The target was phospholipase A from Thiolapillus sp., possibly a single domain of the protein, and the binder was a 68-residue minibinder.

Target sequence: MRFYNDFEFLGMRNVLNDIGIVHQSNGRSGSLSRSWNRVYARFVFESGNLAFAVQPWYRIRENKKNDDNPDIEDYLGNFEFQGAYRWGAHEFGLMFRNNLDFDVNRGAAQLDWSFPIHGRLRGYVQWFNGYGESLIDYNENVNSFGVGVKLTDWL

Starting design: QTQIITIRITFYDDDGDDDEVDEIVLLPRITTFPDGRVERIFLIQFRRRKKLPPNVPSHGIFIEIDVQ

Predicted complex (target, then binder):
């Protein structure tokens, strides 16, 4: 469910609020299977070329027998921060997670950058550090750097 | 609803002497948005991670689906 408003906070305008259910799975079998379901809320704010979102979630409980990853919240936490900034034709993104467990703290950060190459084709650069880059290794600390292309189209 | 489909193909794995490995990964990702927009990202990653448990394969094709 989505609803829009024009609420201001610290010079930022709240432009979109969303509540929904997300399902994530890796399609593997046996000991390699990972999945979870979440009820989420997402609050989006903008000011000029800057946008950010805060997306808290609640994990839907699973039967112990069917829970492939009972400790996933210890690594991914219960919220994600998302930032976006446009500077001319350049687009920058930030993702941040933290479990807010200050005894055994775990989190993740991602920075990305895209820029036009030709037509709708954009160059894309990404850096990720932390947990949850993928489901199979959600519980592994990863440091990755990627380069590639991004193409946006309509169905 | 938003759907994210990620395919991860690991085609190089340097299993060194420490508890970490270096990988080269091909990572196509397709995101479909509620307004009909489709975003395709084709990424080559240079990854460093801790060694996976012995029963987790380090090579192959990994598919992830995220539906919101």

The site centred on the target's last strand. The binder's third strand, G36 to R48, ran antiparallel to target residues N143 to L155, joined by backbone hydrogen bonds. Nearby lay the target's Y124 and Q126 and a loop carrying the acidic E133 and D137. All structures and binding effects here are model predictions, and experiments might show otherwise.

## Variant 1

The binder mutations P34W/G36K/E39Y/D66N ranked far below the starting design. The variant could not be placed reliably on the target. Originally, P34 rested against target R2, G36 paired with target L155, E39 formed a salt bridge with target K150, and D66 grazed target Q24. Losing the salt bridge or crowding the start of the strand could have hurt, but no mutation was isolated.

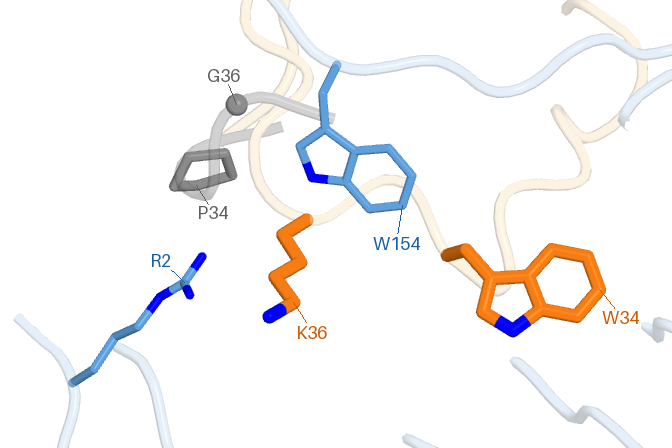
P34W/G36K, laid onto the earlier design's pose near target R2 and W154, with old side chains gray, new ones orange and target residues blue. Throughout, dashed lines are the polar contacts of just the one model drawn; a bond that most other predictions lack is treated as absent in the text.

## Variant 2

F42R was predicted to impair binding, and its position on the target was uncertain. Binder F42 had both paired with the backbone of target V149 and leaned against that residue. Arginine can make the same backbone bonds, so this design may have depended on the aromatic ring for nonpolar contact or for its own shape.

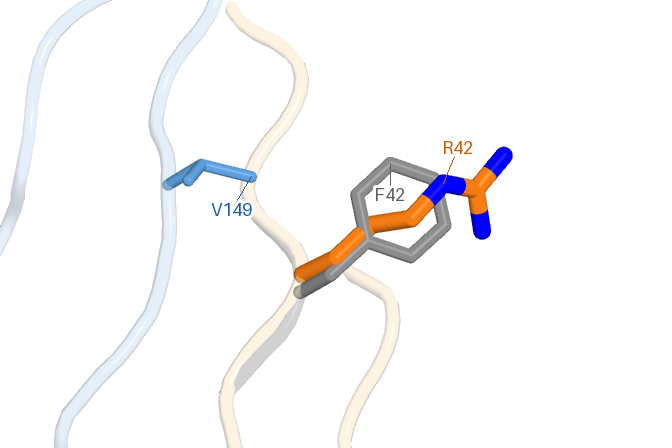
F42R beside target V149.

## Variant 3

With R37Q/V67L, the design ranked lower. No dependable binding arrangement emerged. Binder R37 had lain against target T152 and W154, while V67 only brushed target H23. Glutamine is shorter and lacks arginine's favorable cation interaction with aromatic rings, a possible cost beside tryptophan, though V67L may have contributed.

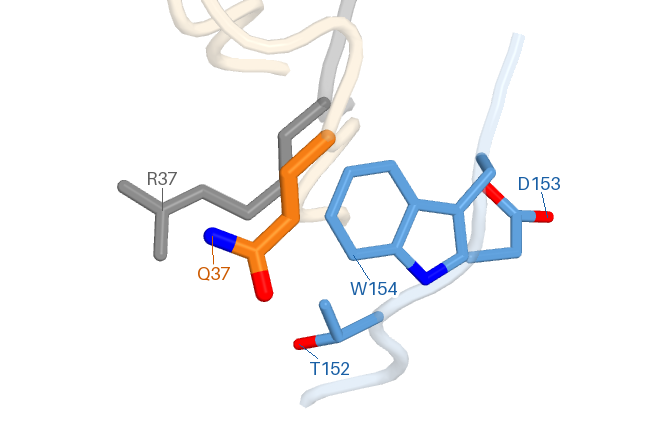
R37Q near target T152, D153 and W154.

## Variant 4

R48N/E64I also ranked below the starting design. Binder R48 had closed the paired strand opposite target N143, and E64 had touched target N26. Isoleucine offers no side-chain hydrogen bond to an asparagine, but without a trustworthy model of the complex, the cause remained open.

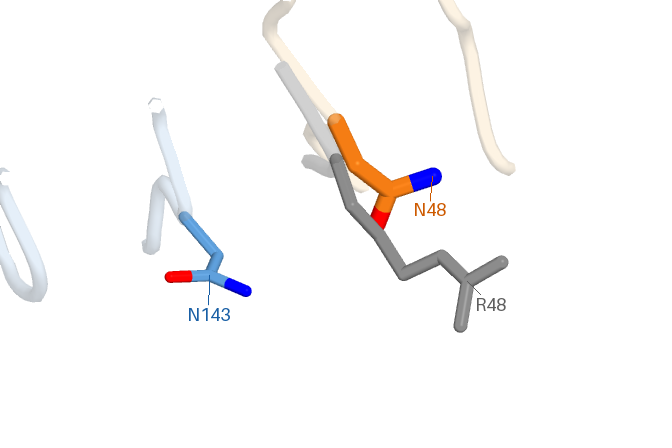
R48N beside target N143.

## Variant 5

R40Y/Q45E was predicted to improve binding and became the best design so far. Binder Y40 kept the backbone pairing with target L151. E45 retained the hydrogen bond to target Q126 and gained contact with target G146, but traded a hydrogen bond to target E133 for a normally unfavorable meeting of like charges.

Elsewhere, binder R8 formed a salt bridge with target E133, and binder D66 reached target L135. These gains may have outweighed the repulsion, although neither mutation could be credited alone.

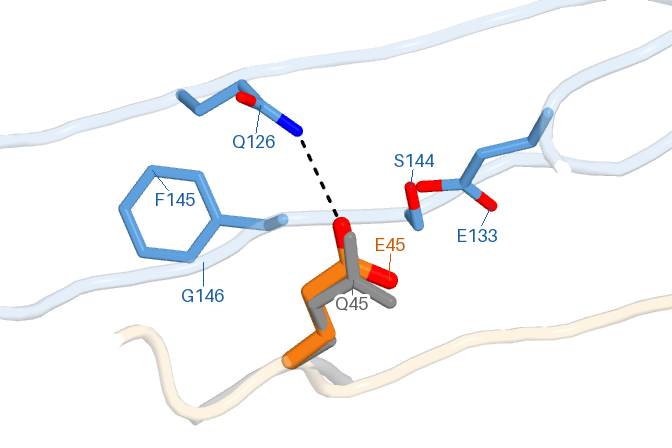
Q45E among target Q126, E133, S144, F145 and G146.

## Variant 6

R48L, added to R40Y/Q45E, ranked much lower. The binder no longer had a well-defined placement. R48's contact with target N143 had been through the backbone, which leucine could also supply, so the contacts did not explain the drop. Together with variant 4, it hinted that arginine's length or charge mattered here.

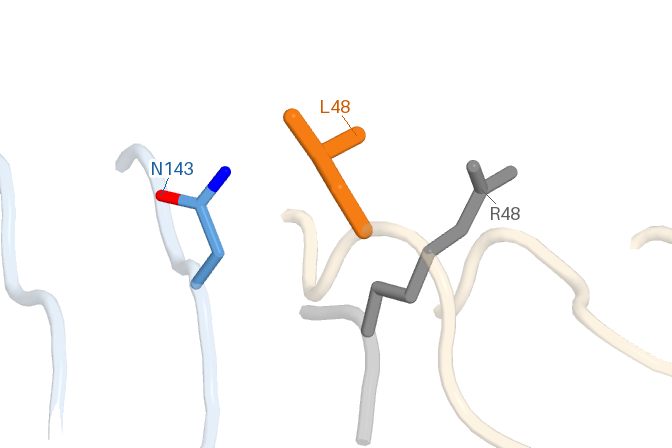
R48L beside target N143.

## Variant 7

R8K/Q68S was predicted to impair binding severely. Binder R8 had touched target S134 and formed a salt bridge with target E133. K8 instead hydrogen-bonded to that serine and paired with target D137.

Binder Q68 had rested on target V22 and hydrogen-bonded to target Q24 and R38, whereas the short S68 scarcely reached the surface. Binder D66 also left target L135. A loosened binder tail was a plausible cause, though R8K could have shared the blame.

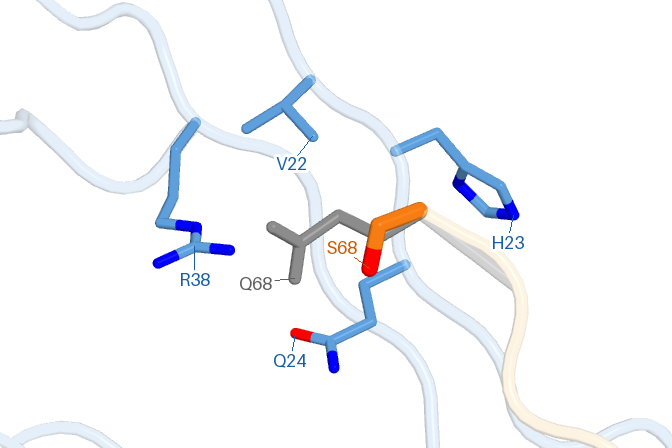
Q68S near target V22, H23, Q24 and R38.

## Variant 8

R47S ranked far lower, leaving the binder's placement unresolved. Binder R47 had formed salt bridges with target E133 and D137 while lying across target V142 and S144. Serine has neither the charge nor the reach for this, suggesting that the acidic patch favored a long, positive side chain.

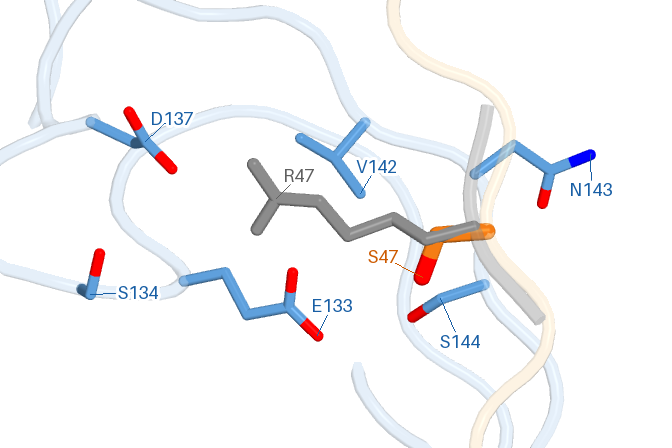
R47S near target E133, D137, V142 and S144.

## Variant 9

E23D ranked higher and was carried forward with R40Y/Q45E. Neither glutamate nor the shorter aspartate made lasting contact with the target, so the effect was presumably indirect. Binder F62 gained contact with target L32, and binder I65 paired with the backbone of target N26. Meanwhile, binder R47 lost its salt bridge to target E133, and binder Q68 its hydrogen bond to target Q24. Better seating of the fourth strand may have compensated.

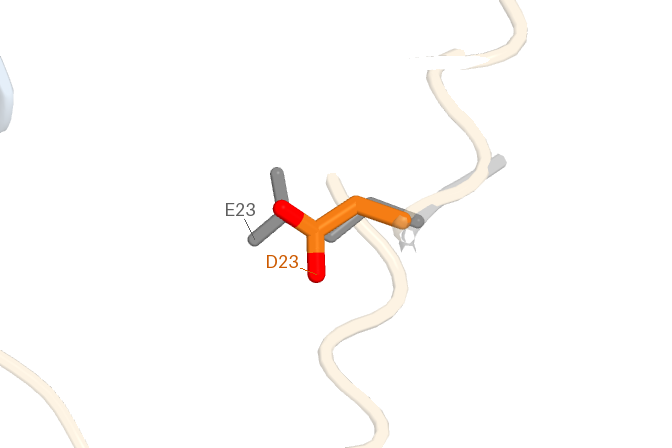
E23D, with no target residue close enough to draw.

## Variant 10

For Q1D/Y12W/R29W/E39I, the prediction was a large impairment of binding. Binder I39 still touched target K150 but could not form glutamate's salt bridge, and W12 lost tyrosine's hydrogen bond to target D137. Faint contacts from binder Q1 and R29 vanished too.

Binder P34 left target R2 and binder E45 lost its bond to target Q126, although binder R47 regained target E133. The lost polar pairings offered a likely explanation, without singling out a mutation.

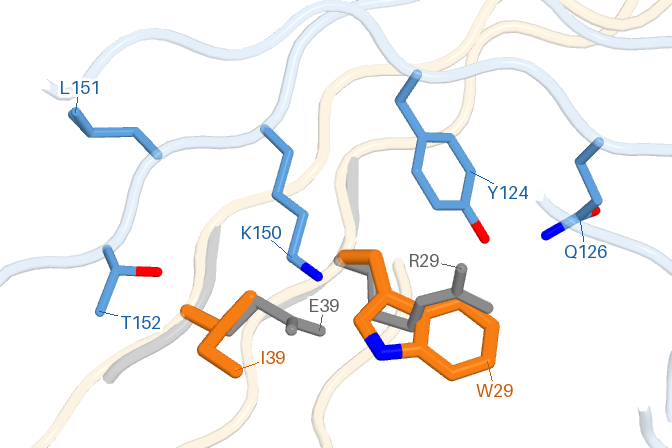
E39I and R29W near target Y124, Q126, K150, L151 and T152.

## Variant 11

F42R/H59E ranked well below the best design so far, with no reliable docking arrangement. Binder F42 had paired with the backbone of target V149, while H59 sat in a loop without persistent target contact. The result echoed variant 2, but the contacts gave no clear reason.

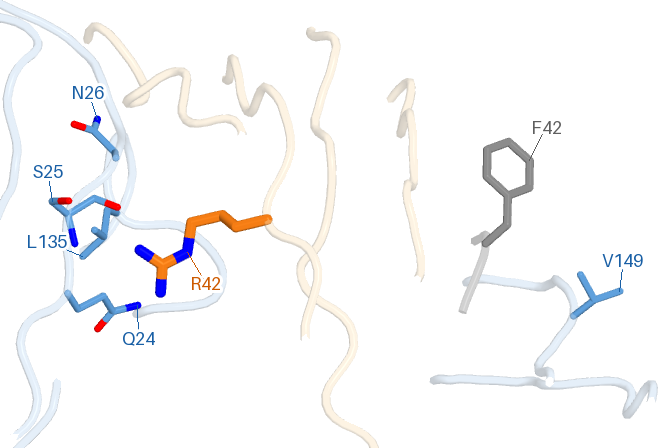
F42R, laid onto the earlier design's pose, with target Q24, S25, N26, L135 and V149.

## Variant 12

T10I was predicted to impair binding. Neither the polar threonine nor the nonpolar isoleucine engaged the target steadily from the binder's first strand. Nearby binder R8 lost its salt bridge with target E133, which suggested a local shift but did not establish the cause.

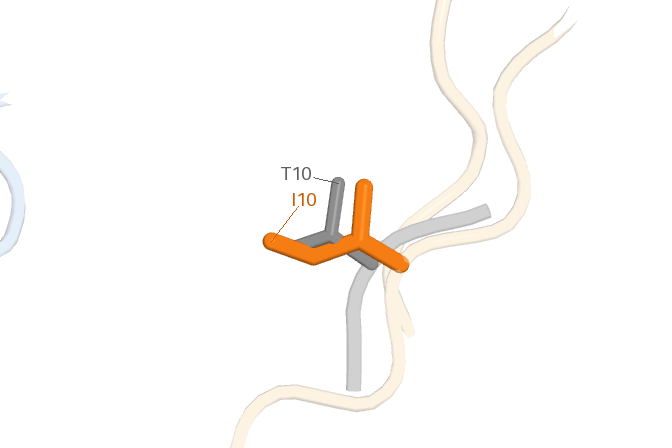
T10I, with no target residue within drawing range.

## Variant 13

V25T/E45Q/F62Y/D66T ranked much lower. Binder Q45 restored the hydrogen bond to target E133, and binder R47 regained its salt bridge there, while R8 lost its own. Binder position 25 stayed clear of the target.

Along the binder's fourth strand, the more polar Y62 lost target L32, T66 lost target L135 and the hydrogen bond to target Q24, and I65 no longer paired with target N26. These losses may have outweighed any relief from removing the like-charge pair.

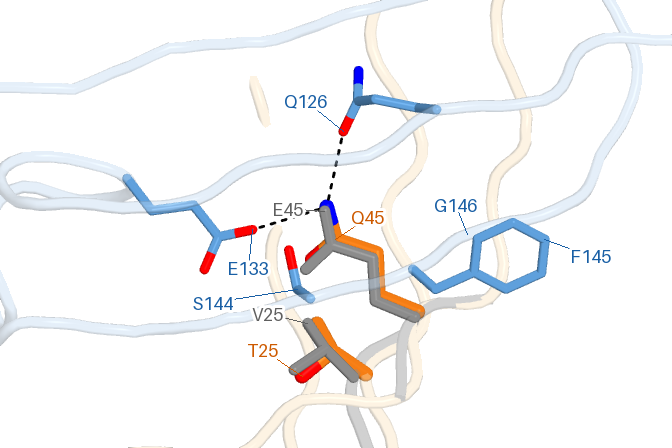
E45Q and V25T, shown with target Q126, E133, S144, F145 and G146.

## Variant 14

F42R alone, now on the design carrying E23D/R40Y/Q45E, was predicted to impair binding greatly. Binder F42 had paired with target V149, and the variant could not be positioned with confidence. Arginine was thus enough to cause a drop in this background, without H59E.

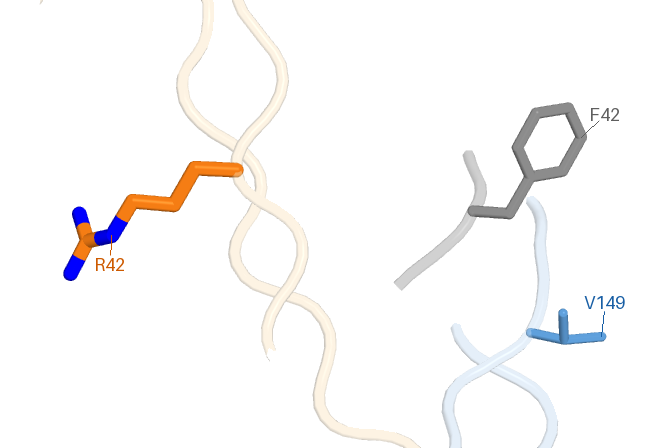
F42R, laid onto the earlier design's pose beside target V149.

## Variant 15

P28T ranked higher, joining E23D/R40Y/Q45E in the best design so far. Neither residue held a contact with the target. Proline lacks a backbone hydrogen-bond donor, whereas threonine suits strands, so the binder's second strand may have become more regular. Binder R8 lost its salt bridge with target E133, as in variant 12, so that loss did not necessarily lower the ranking.

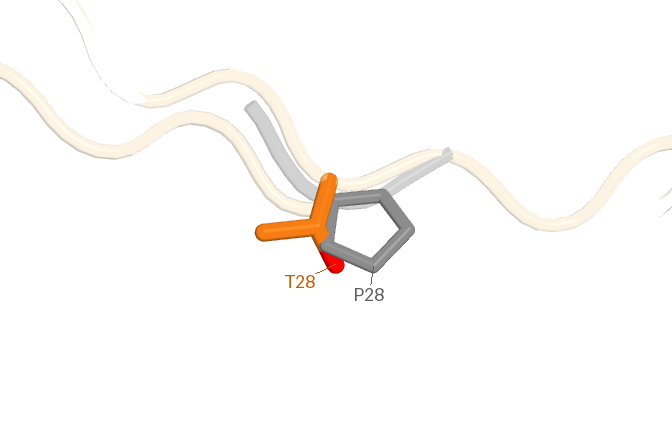
P28T, with no target residue near enough to show.

## Variant 16

T32I/Y40W/F42R/H59E was predicted to improve binding, and all four mutations were kept. Binder W40 and R42 preserved backbone pairing with target L151 and V149, although R42 lacked F42's close contact with the valine. Binder I32, like threonine, just grazed target L155, and E59 stayed away from the target.

Binder Y12 settled against target D137 and binder E64 against target L135, while binder R49 left target V142. F42R had ranked lower in every earlier setting, so P28T, T32I or Y40W may have made it tolerable, but the contacts did not show how.

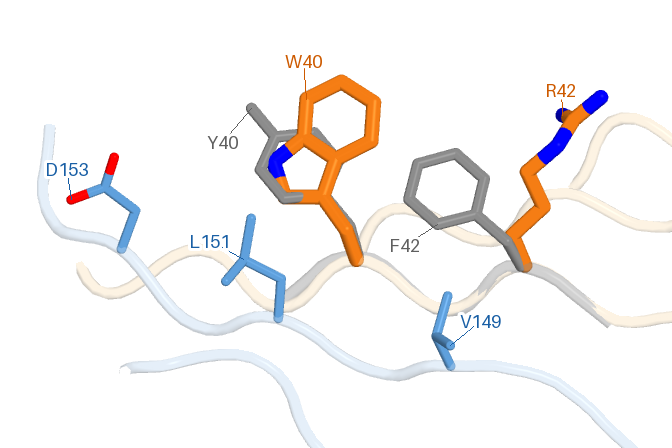
Y40W and F42R near target V149, L151 and D153.

## The resulting design and the target's preferences

Variant 16 was the best overall. It carried E23D/P28T/T32I/R40W/F42R/Q45E/H59E and ranked far above the start, with a confidently predicted interface.

Final design: QTQIITIRITFYDDDGDDDEVDDIVLLTRITIFPDGRVEWIRLIEFRRRKKLPPNVPSEGIFIEIDVQ

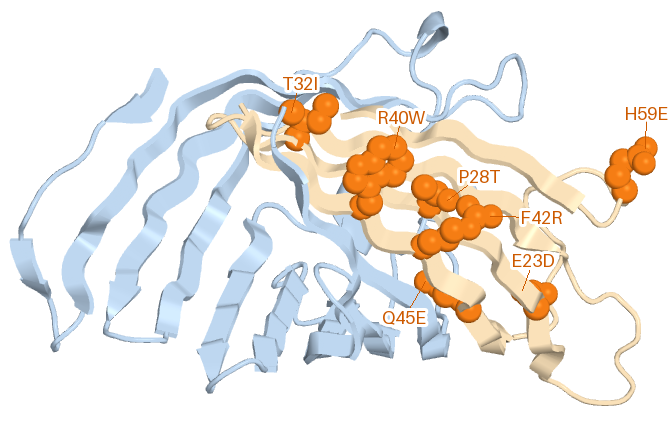
The final complex, with the target pale blue, the binder pale orange and side chains that differ from the start as orange spheres.

The predictions favored a binder strand, residues 36 to 48, paired along target N143 to L155. Its clearest side-chain need was a long, positive residue at 47, facing target D137. The higher-ranking designs also kept arginine at 37 against target W154, glutamate at 39 for target K150, nonpolar I41 and L43 against target Y124, and arginine at 48. An aromatic at 40 and glutamate at 45 accompanied gains, but only alongside other mutations.

The binder's fourth strand supplied further support: nonpolar F62 against target L32 and I136, backbone pairing at I65 and V67, and polar E64, D66 and Q68 reaching target N26, Q24 and R38, respectively. Away from the interface, the predictions favored aspartate at binder position 23 and threonine at 10 and 28.

They argued against serine at binder position 47 and leucine at 48 and, less directly, against removing the charge at 39 or shortening the side chains at 37 and 68. Phenylalanine was the safer choice at 42, where arginine was favored only as part of the final combination.